# Shaping a minibinder against an S4 domain protein

Our target is an RNA-binding S4 domain-containing protein from Synechococcales, possibly just one domain of it. The site combines an exposed strand edge with neighboring helices and loops, where small hydrophobic patches lie among many arginines.

Here is the target: MAVRFELRPVAELALPAPRPQRDLHTVEASQRLDAVASAGFGLSRNRMATLIREGAVRINWKVVTSPSRELAVGERVQLEGRGELRVEGVSETKRGCWRIHLIRS

And here is our starting binder, 76 residues long: HNVAVMVKIKKKESEEEFEKRIEKYIDIFLDKGFKSVVVIKDDEKGEAYVIGRKDIDDDEEFDIDNPEGFNVIYVN

Backbone model:
């Protein structure tokens, strides 16, 4: 691995280094923001809905206050203090549920 | 309440076979009436946590960033 001789080792590497990412897959009854984000952040749907209504959640860095907002591929969901979910894939299962691939960071 | 199982890749198991076992547990949870199933994979350890949520409105929180702390059922 090449090391740049002028770089500060930890602080500067943390600034340019990507945050660790984790693949999550969830099967949900709906594509609603509250249901999907609750799975992705590990919260109850009711608490997630409360946080959404309080303005703690952004989609693509814009505040969204509707818990029923449906997510689409390519959207990024940010929750204050907990990080971000990126929607990588959405498909309907044969059971009528929704399979959602999320990248957690 | 949330129910979690941990699935560990077996010594001679291919990645495809491992994923099929994970899918089996997803289907088991759905067949038992769970409304939500979350899968967290740790590829470095060859582990997958499959978490069933039966009542997502009021289910307990879980620390999705630290799955090794879950109260899990280990499966073969």
């Amino acid at each position: 691995m090449a090391v740049r001789f002028e770089l500060r080792p930890v602080a500067e590497l943390a600034l340019p280094a990507p945050r660790p990412q984790r693949d999550l897959h969830t099967v949900e009854a709906s594509q609603r923001l509250d249901a999907v984000a609750s799975a992705g952040f590990g919260l109850s749907r009711n608490r997630m809905a409360t946080l959404i209504r309080e303005g703690a959640v952004r989609i693509n860095w814009k505040v969204v206050t509707s818990p029923s907002r449906e997510l689409a591929v390519g959207e990024r969901v940010q929750l204050e203090g907990r990080g971000e979910l990126r929607v990588e894939g959405v498909s309907e299962t044969k059971r009528g549920c929704w399979r959602i691939h999320l990248i957690r960071s | 309440h949330n129910v979690a199982v941990m699935v560990k890749i077996k010594k001679k198991e291919s990645e495809e076979e491992f994923e099929k076992r994970i899918e089996k547990y997803i289907d088991i949870f759905l067949d038992k009436g769970f409304k939500s199933v979350v899968v967290i994979k740790d590829d470095e350890k060859g582990e997958a946590y499959v978490i069933g949520r039966k009542d997502i409105d009021d289910d307990e929180e879980f620390d999705i960033d630290n799955p090794e702390g879950f109260n899990v059922i280990y499966v073969n």

Every structure and binding effect we discuss comes from computation, not from experiment. Mutations always refer to the binder. Each variant is built on, and compared with, the reference, the leading design at that moment.

## 1. K41E/D65S

We begin with K41E/D65S, which comes out behind in the prediction, so the starting design stays the reference. Position 41, on the binder's second strand, only grazes the target either way. In the binder's loop, D65 has a salt bridge to target R104 and a backbone hydrogen bond to target R22. Serine keeps neither, which may explain the setback.

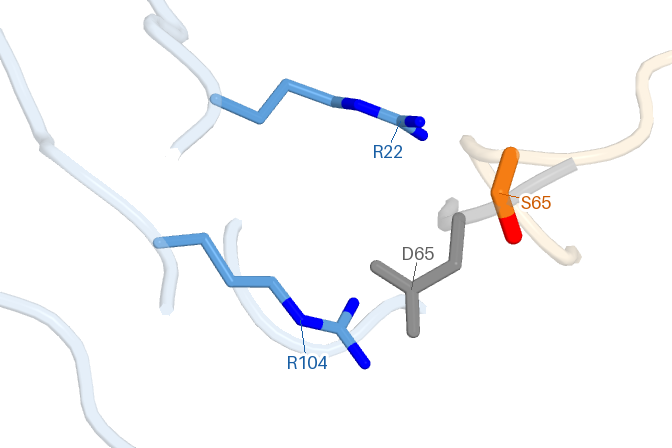
D65S near target R22 and R104, with the old side chain gray, the new one orange and target residues blue. Here and below, any dashes link polar atoms that lie close in one sampled model; a bond that most other predictions lack is treated as absent in the text.

## 2. V38F

With V38F, computed binding drops sharply. The valine, on the binder's second strand, rests against target A39. The phenylalanine variant cannot be placed reliably, so its contacts are unknown, but the ring may simply be too large here.

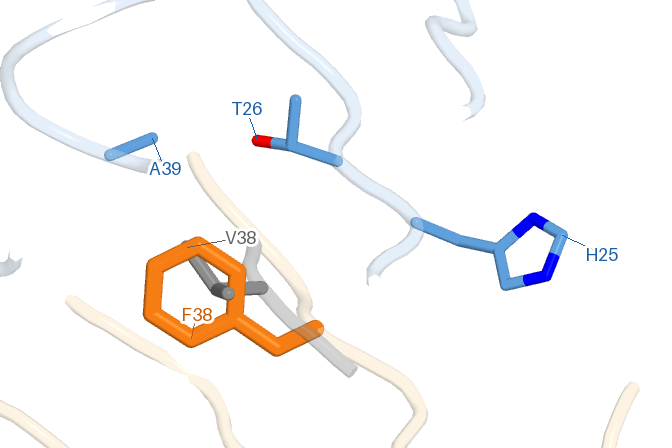
V38F laid onto the earlier design's pose, with target H25, T26 and A39.

## 3. I64V

I64V comes out ahead in the prediction and becomes the reference. This loop residue keeps its backbone hydrogen bond to target R22 and its packing against target L24 and R104, while losing contact with target G40. Binder D57 also loses a salt bridge. The contacts offer no clear explanation, though the smaller side chain may fit more comfortably.

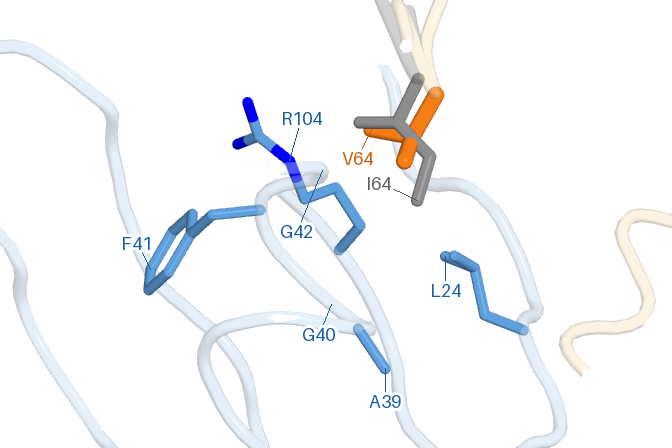
I64V among target L24, G40, F41 and R104.

## 4. I40L/E61M

I40L/E61M is predicted to be highly damaging, and we leave it behind. On the second strand, leucine retains contact with target L24 but not R22. In the loop, methionine still lies against target L43, but gives up glutamate's salt bridge to target R47 and hydrogen bond to the backbone of target S44. Either mutation could be responsible.

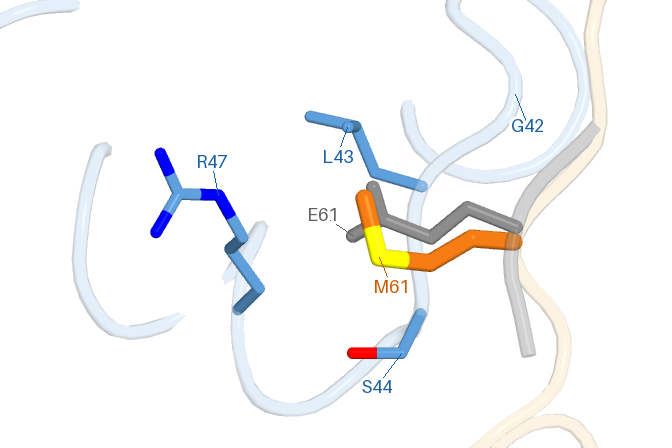
E61M beside target L43, S44 and R47.

## 5. S36R/D57T

Computed binding falls a long way with S36R/D57T. On the second strand, S36 hydrogen-bonds to target E28. Arginine makes that a salt bridge and also reaches target S38, but binder R53 loses those same partners, suggesting that the two arginines compete. Meanwhile, threonine at loop position 57 drops the backbone hydrogen bond to target N46.

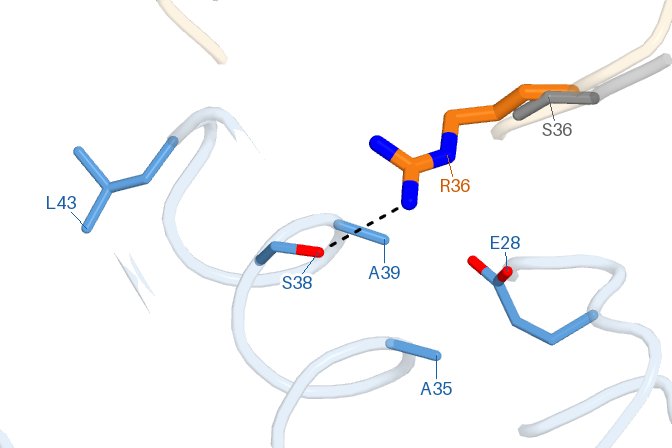
S36R with target E28 and S38, the old binder laid onto the new pose.

## 6. A4P/K41I

A4P/K41I is predicted to be advantageous, and both mutations enter the reference. Position 4 makes no lasting contact either way. Where K41 only brushed the target, isoleucine nestles against target D23 and pairs with it backbone to backbone, while binder D42 gains a salt bridge to target R22. Isoleucine favors strands and plausibly extends the pairing, although we cannot separate its effect from the proline's.

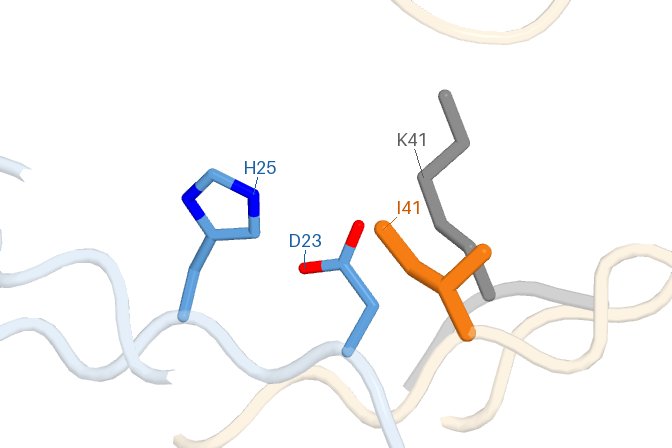
K41I beside target D23 and H25.

## 7. F62Q

F62Q on its own lands far behind in the prediction. The phenylalanine, in the binder's loop, covers target A39 and G42. Glutamine preserves the backbone hydrogen bond to target G42 but loses the packing, and new salt bridges elsewhere do not compensate. Such small target residues probably leave a flat surface that suits a ring.

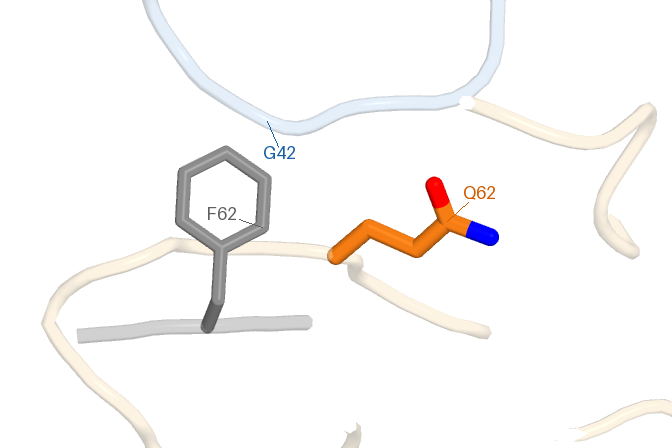
F62Q at target G42, the old binder laid onto the new pose.

## 8. I56V/D65K

For I56V/D65K, computed binding goes down steeply. Valine at loop position 56 keeps contact with target R45 and adds a backbone hydrogen bond to it. Lysine, however, replaces an aspartate that bridges target R22 and R104, putting positive charge beside the latter, and the binder shifts. Repulsion is a likely contributor.

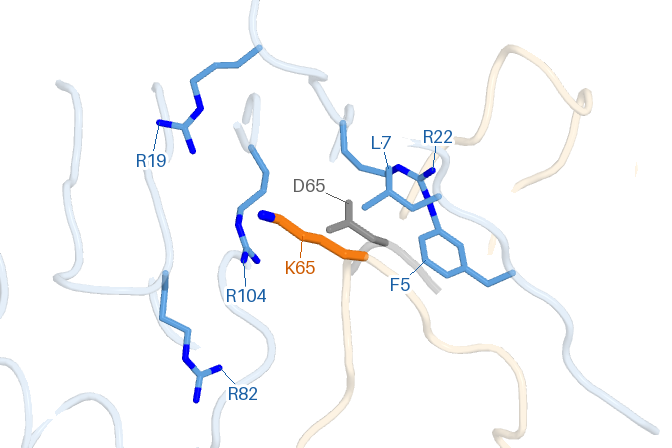
D65K with surrounding target residues, including R22 and R104.

## 9. E17K

E17K is predicted to be tolerated, with essentially no change, and the reference stays as it is. Neither side chain at this position in the first helix holds a contact with the target, which is probably why reversing the charge matters so little.

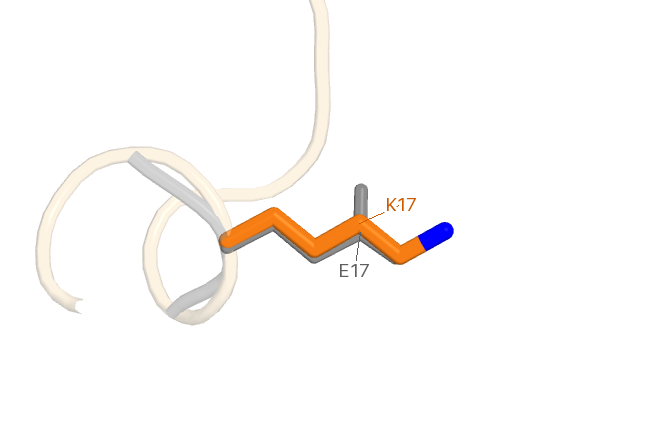
E17K, with no target residue close enough to be drawn.

## 10. V7I/I41K/I56E/V64I

The combination V7I/I41K/I56E/V64I comes out far behind in the prediction. Position 7, on the first strand, stays out of contact. Lysine at 41 loses the backbone pairing with target D23, and glutamate at 56 loses hold of target R45 despite its complementary charge. Isoleucine at 64 adds contact with target G40 and R104, so touching more residues does not rescue the variant.

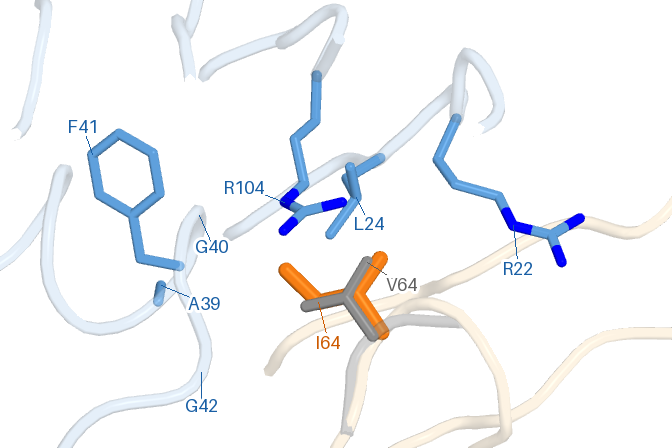
V64I among target R22, L24, G40, F41 and R104.

## 11. E23I/V37Y

E23I/V37Y brings a large fall in computed binding. In the reference, E23 on the first helix forms a salt bridge with target R99, and the backbone of V37 hydrogen-bonds to target T26 and V27. The variant's placement is too uncertain to read contacts from. Losing the charge or crowding the paired strands could each be the cause.

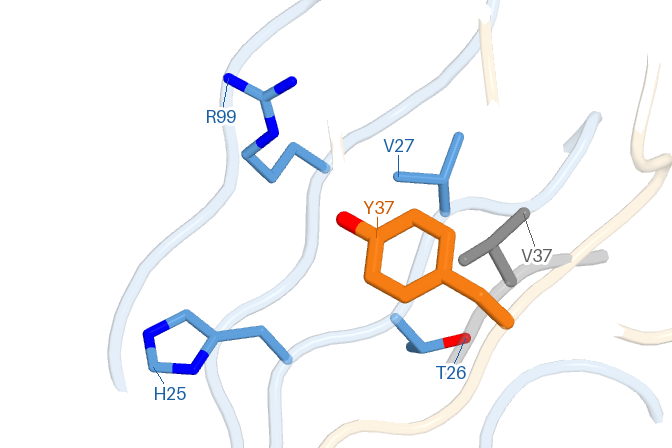
V37Y with target H25, T26, V27 and R99.

## 12. H1R/D31E/I56V/D65K

H1R/D31E/I56V/D65K is predicted to be very damaging. The terminal position 1 stays out of contact, E31 on the helix preserves the salt bridge to target R95, and V56 holds target R45. K65 again forfeits the salt bridges to target R22 and R104. That loss is the natural suspect, but we have only seen D65K alongside I56V.

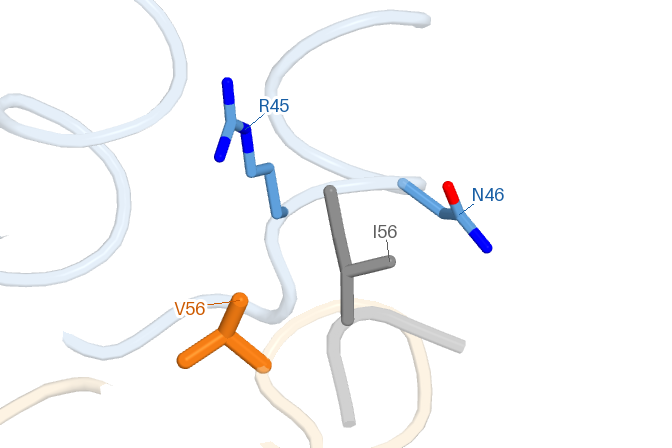
I56V next to target R45 and N46.

## 13. E61L/F62Q

Computed binding goes far down with E61L/F62Q. Leucine loses glutamate's contacts with target L43, S44 and R47. Glutamine touches target G42 but lacks phenylalanine's backbone hydrogen bond there and its contact with target A39. Because F62Q alone is already costly in the prediction, we cannot tell how much E61L adds.

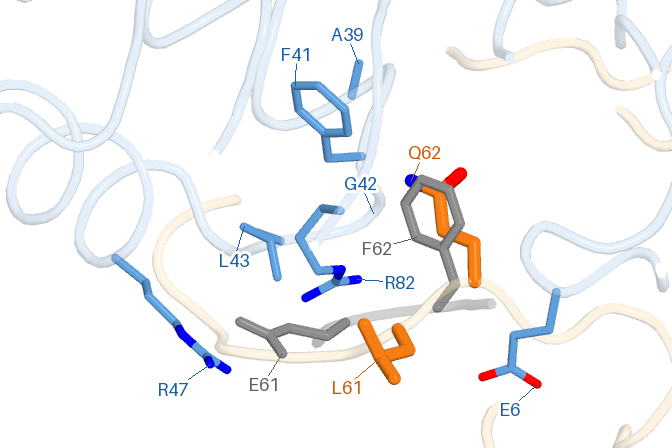
E61L/F62Q with target A39, G42, L43 and R47.

## 14. E23D/F34Y/G69E/V72P

E23D/F34Y/G69E/V72P comes out ahead in the prediction, and we carry all four mutations forward. The shorter aspartate keeps the salt bridge to target R99, while the other three positions sit in loops without lasting target contact. Elsewhere, binder I56 and D57 gain backbone hydrogen bonds to target R45 and N46, and binder R53 moves clear of target R45's like charge. The benefit may be indirect, and no single mutation can claim it.

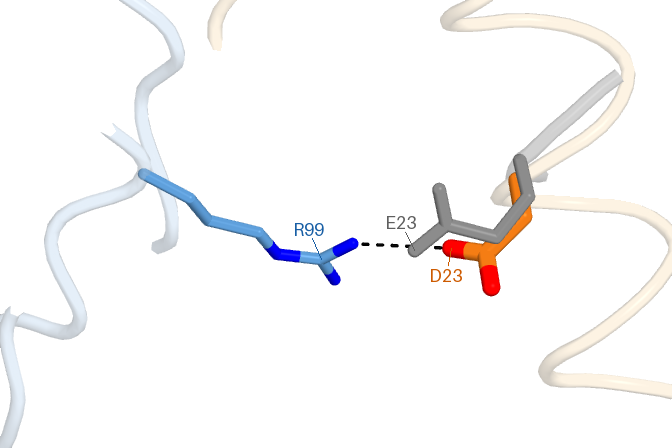
E23D facing target R99.

## 15. D59E/V64L

D59E/V64L is predicted to do substantial damage. Loop position 59 only skims target S44 with either acid. Leucine at 64 trades valine's contacts with target R22 and L24 for target G40 and G42, and binder D42 and D65 each lose a link to target R22. The longer side chain may push this loop out of place.

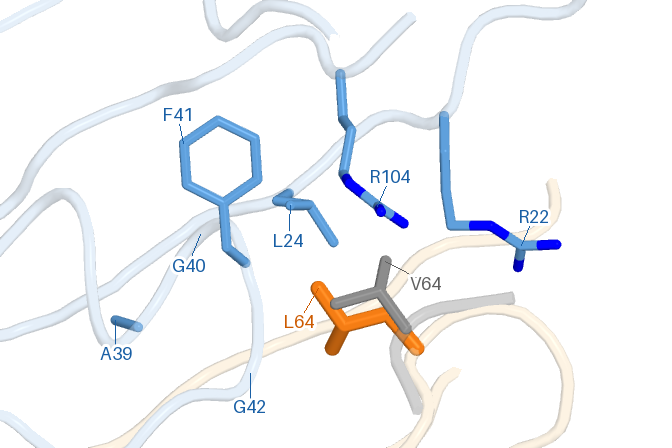
V64L among target R22, L24, G40, F41, G42 and R104.

## 16. H1R/D23P/D31G/I56F

With H1R/D23P/D31G/I56F, computed binding is much lower. Position 1 has little contact to lose. Proline and glycine remove the helix's salt bridges to target R99 and R95, and both tend to destabilize helices. Phenylalanine at 56 still meets target R45, but loses the backbone hydrogen bond to it and the contact with target A35. Several losses probably add up.

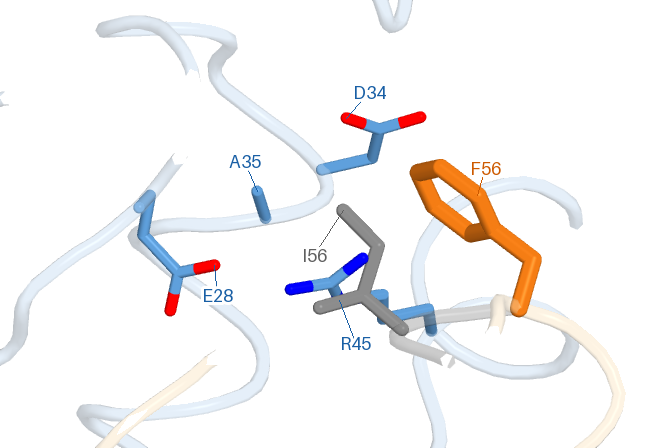
I56F near target A35 and R45.

## 17. V37T/R53Y/D58Q/E60Q

V37T/R53Y/D58Q/E60Q falls far behind in the prediction. Threonine preserves the strand's backbone hydrogen bonds, and loop positions 58 and 60 scarcely touch the target to begin with. On the third strand, R53 forms a salt bridge with target E28, lies against target A39, and hydrogen-bonds to target S38 and the backbones of target A35 and L43. Tyrosine keeps none of this, making it the likeliest cause.

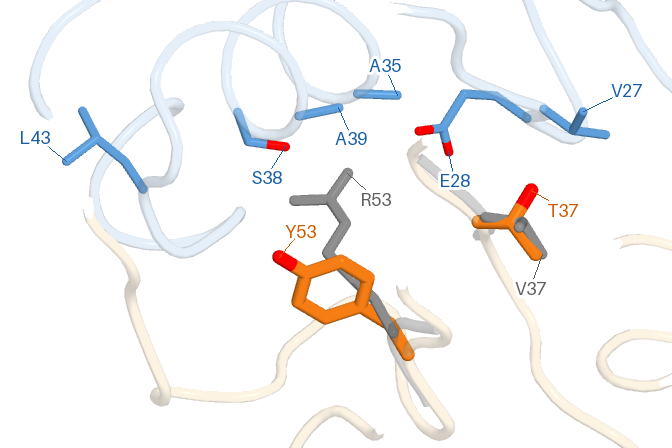
V37T/R53Y with target V27, E28, A35, S38, A39 and L43.

## 18. I26E/R53M

Computed binding also drops heavily with I26E/R53M. On the helix, E26 turns glancing contacts into a salt bridge with target R99, a hydrogen bond to target H25 and packing against target V27. Methionine at 53, though, only grazes arginine's former partners. Long but uncharged, it cannot supply that polar network, a loss that appears to outweigh the new contacts.

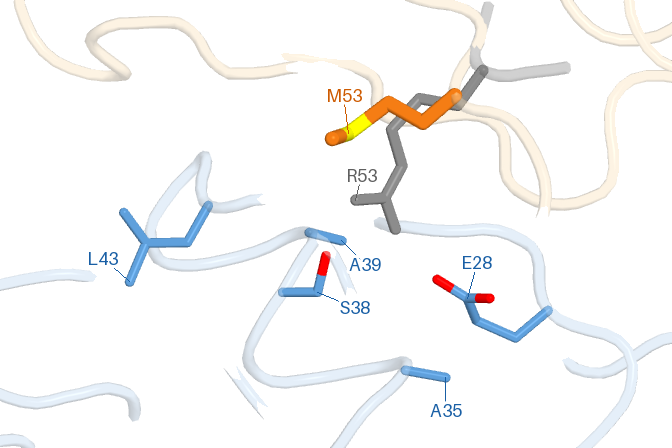
R53M with target E28, A35, S38, A39 and L43.

## What this target asks of a binder

Variant 14 is our best design overall, carrying A4P/E23D/F34Y/K41I/I64V/G69E/V72P. It comes out far ahead of the start in the prediction, with a confidently modelled interface.

Here is its sequence: HNVPVMVKIKKKESEEEFEKRIDKYIDIFLDKGYKSVVVIIDDEKGEAYVIGRKDIDDDEEFDVDNPEEFNPIYVN

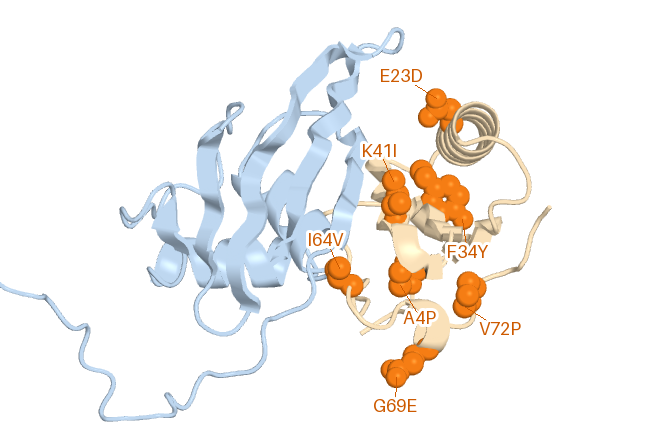
The final complex, target pale blue and binder pale orange, with side chains that differ from the start as orange spheres.

The predictions favor a binder strand that pairs with the target's edge from D23 to V27, using the backbones of binder V37, V39 and I41. Compact, branched hydrophobic side chains suit this strand, with V38 against target A39 and I40 against target L24.

Around it, they favor acids facing the target's arginines: binder D23 to R99, D27 and D31 to R95, D42 to R22, E61 to R47, and D65 to R22 and R104. Binder R53 supplies the opposite charge, tying target E28 to nearby backbone groups. In the loop, the preferred residues are isoleucine at 56 against target R45, phenylalanine at 62 over target G42, and valine at 64 beside target L24 and F41.

The clearest things to avoid, in these predictions, are a bulky ring at 38 and a polar replacement for the ring at 62, each tested alone. Combined mutations also argue against removing R53, crowding it with another arginine, enlarging V64, or stripping the acids that meet the target's positive charges.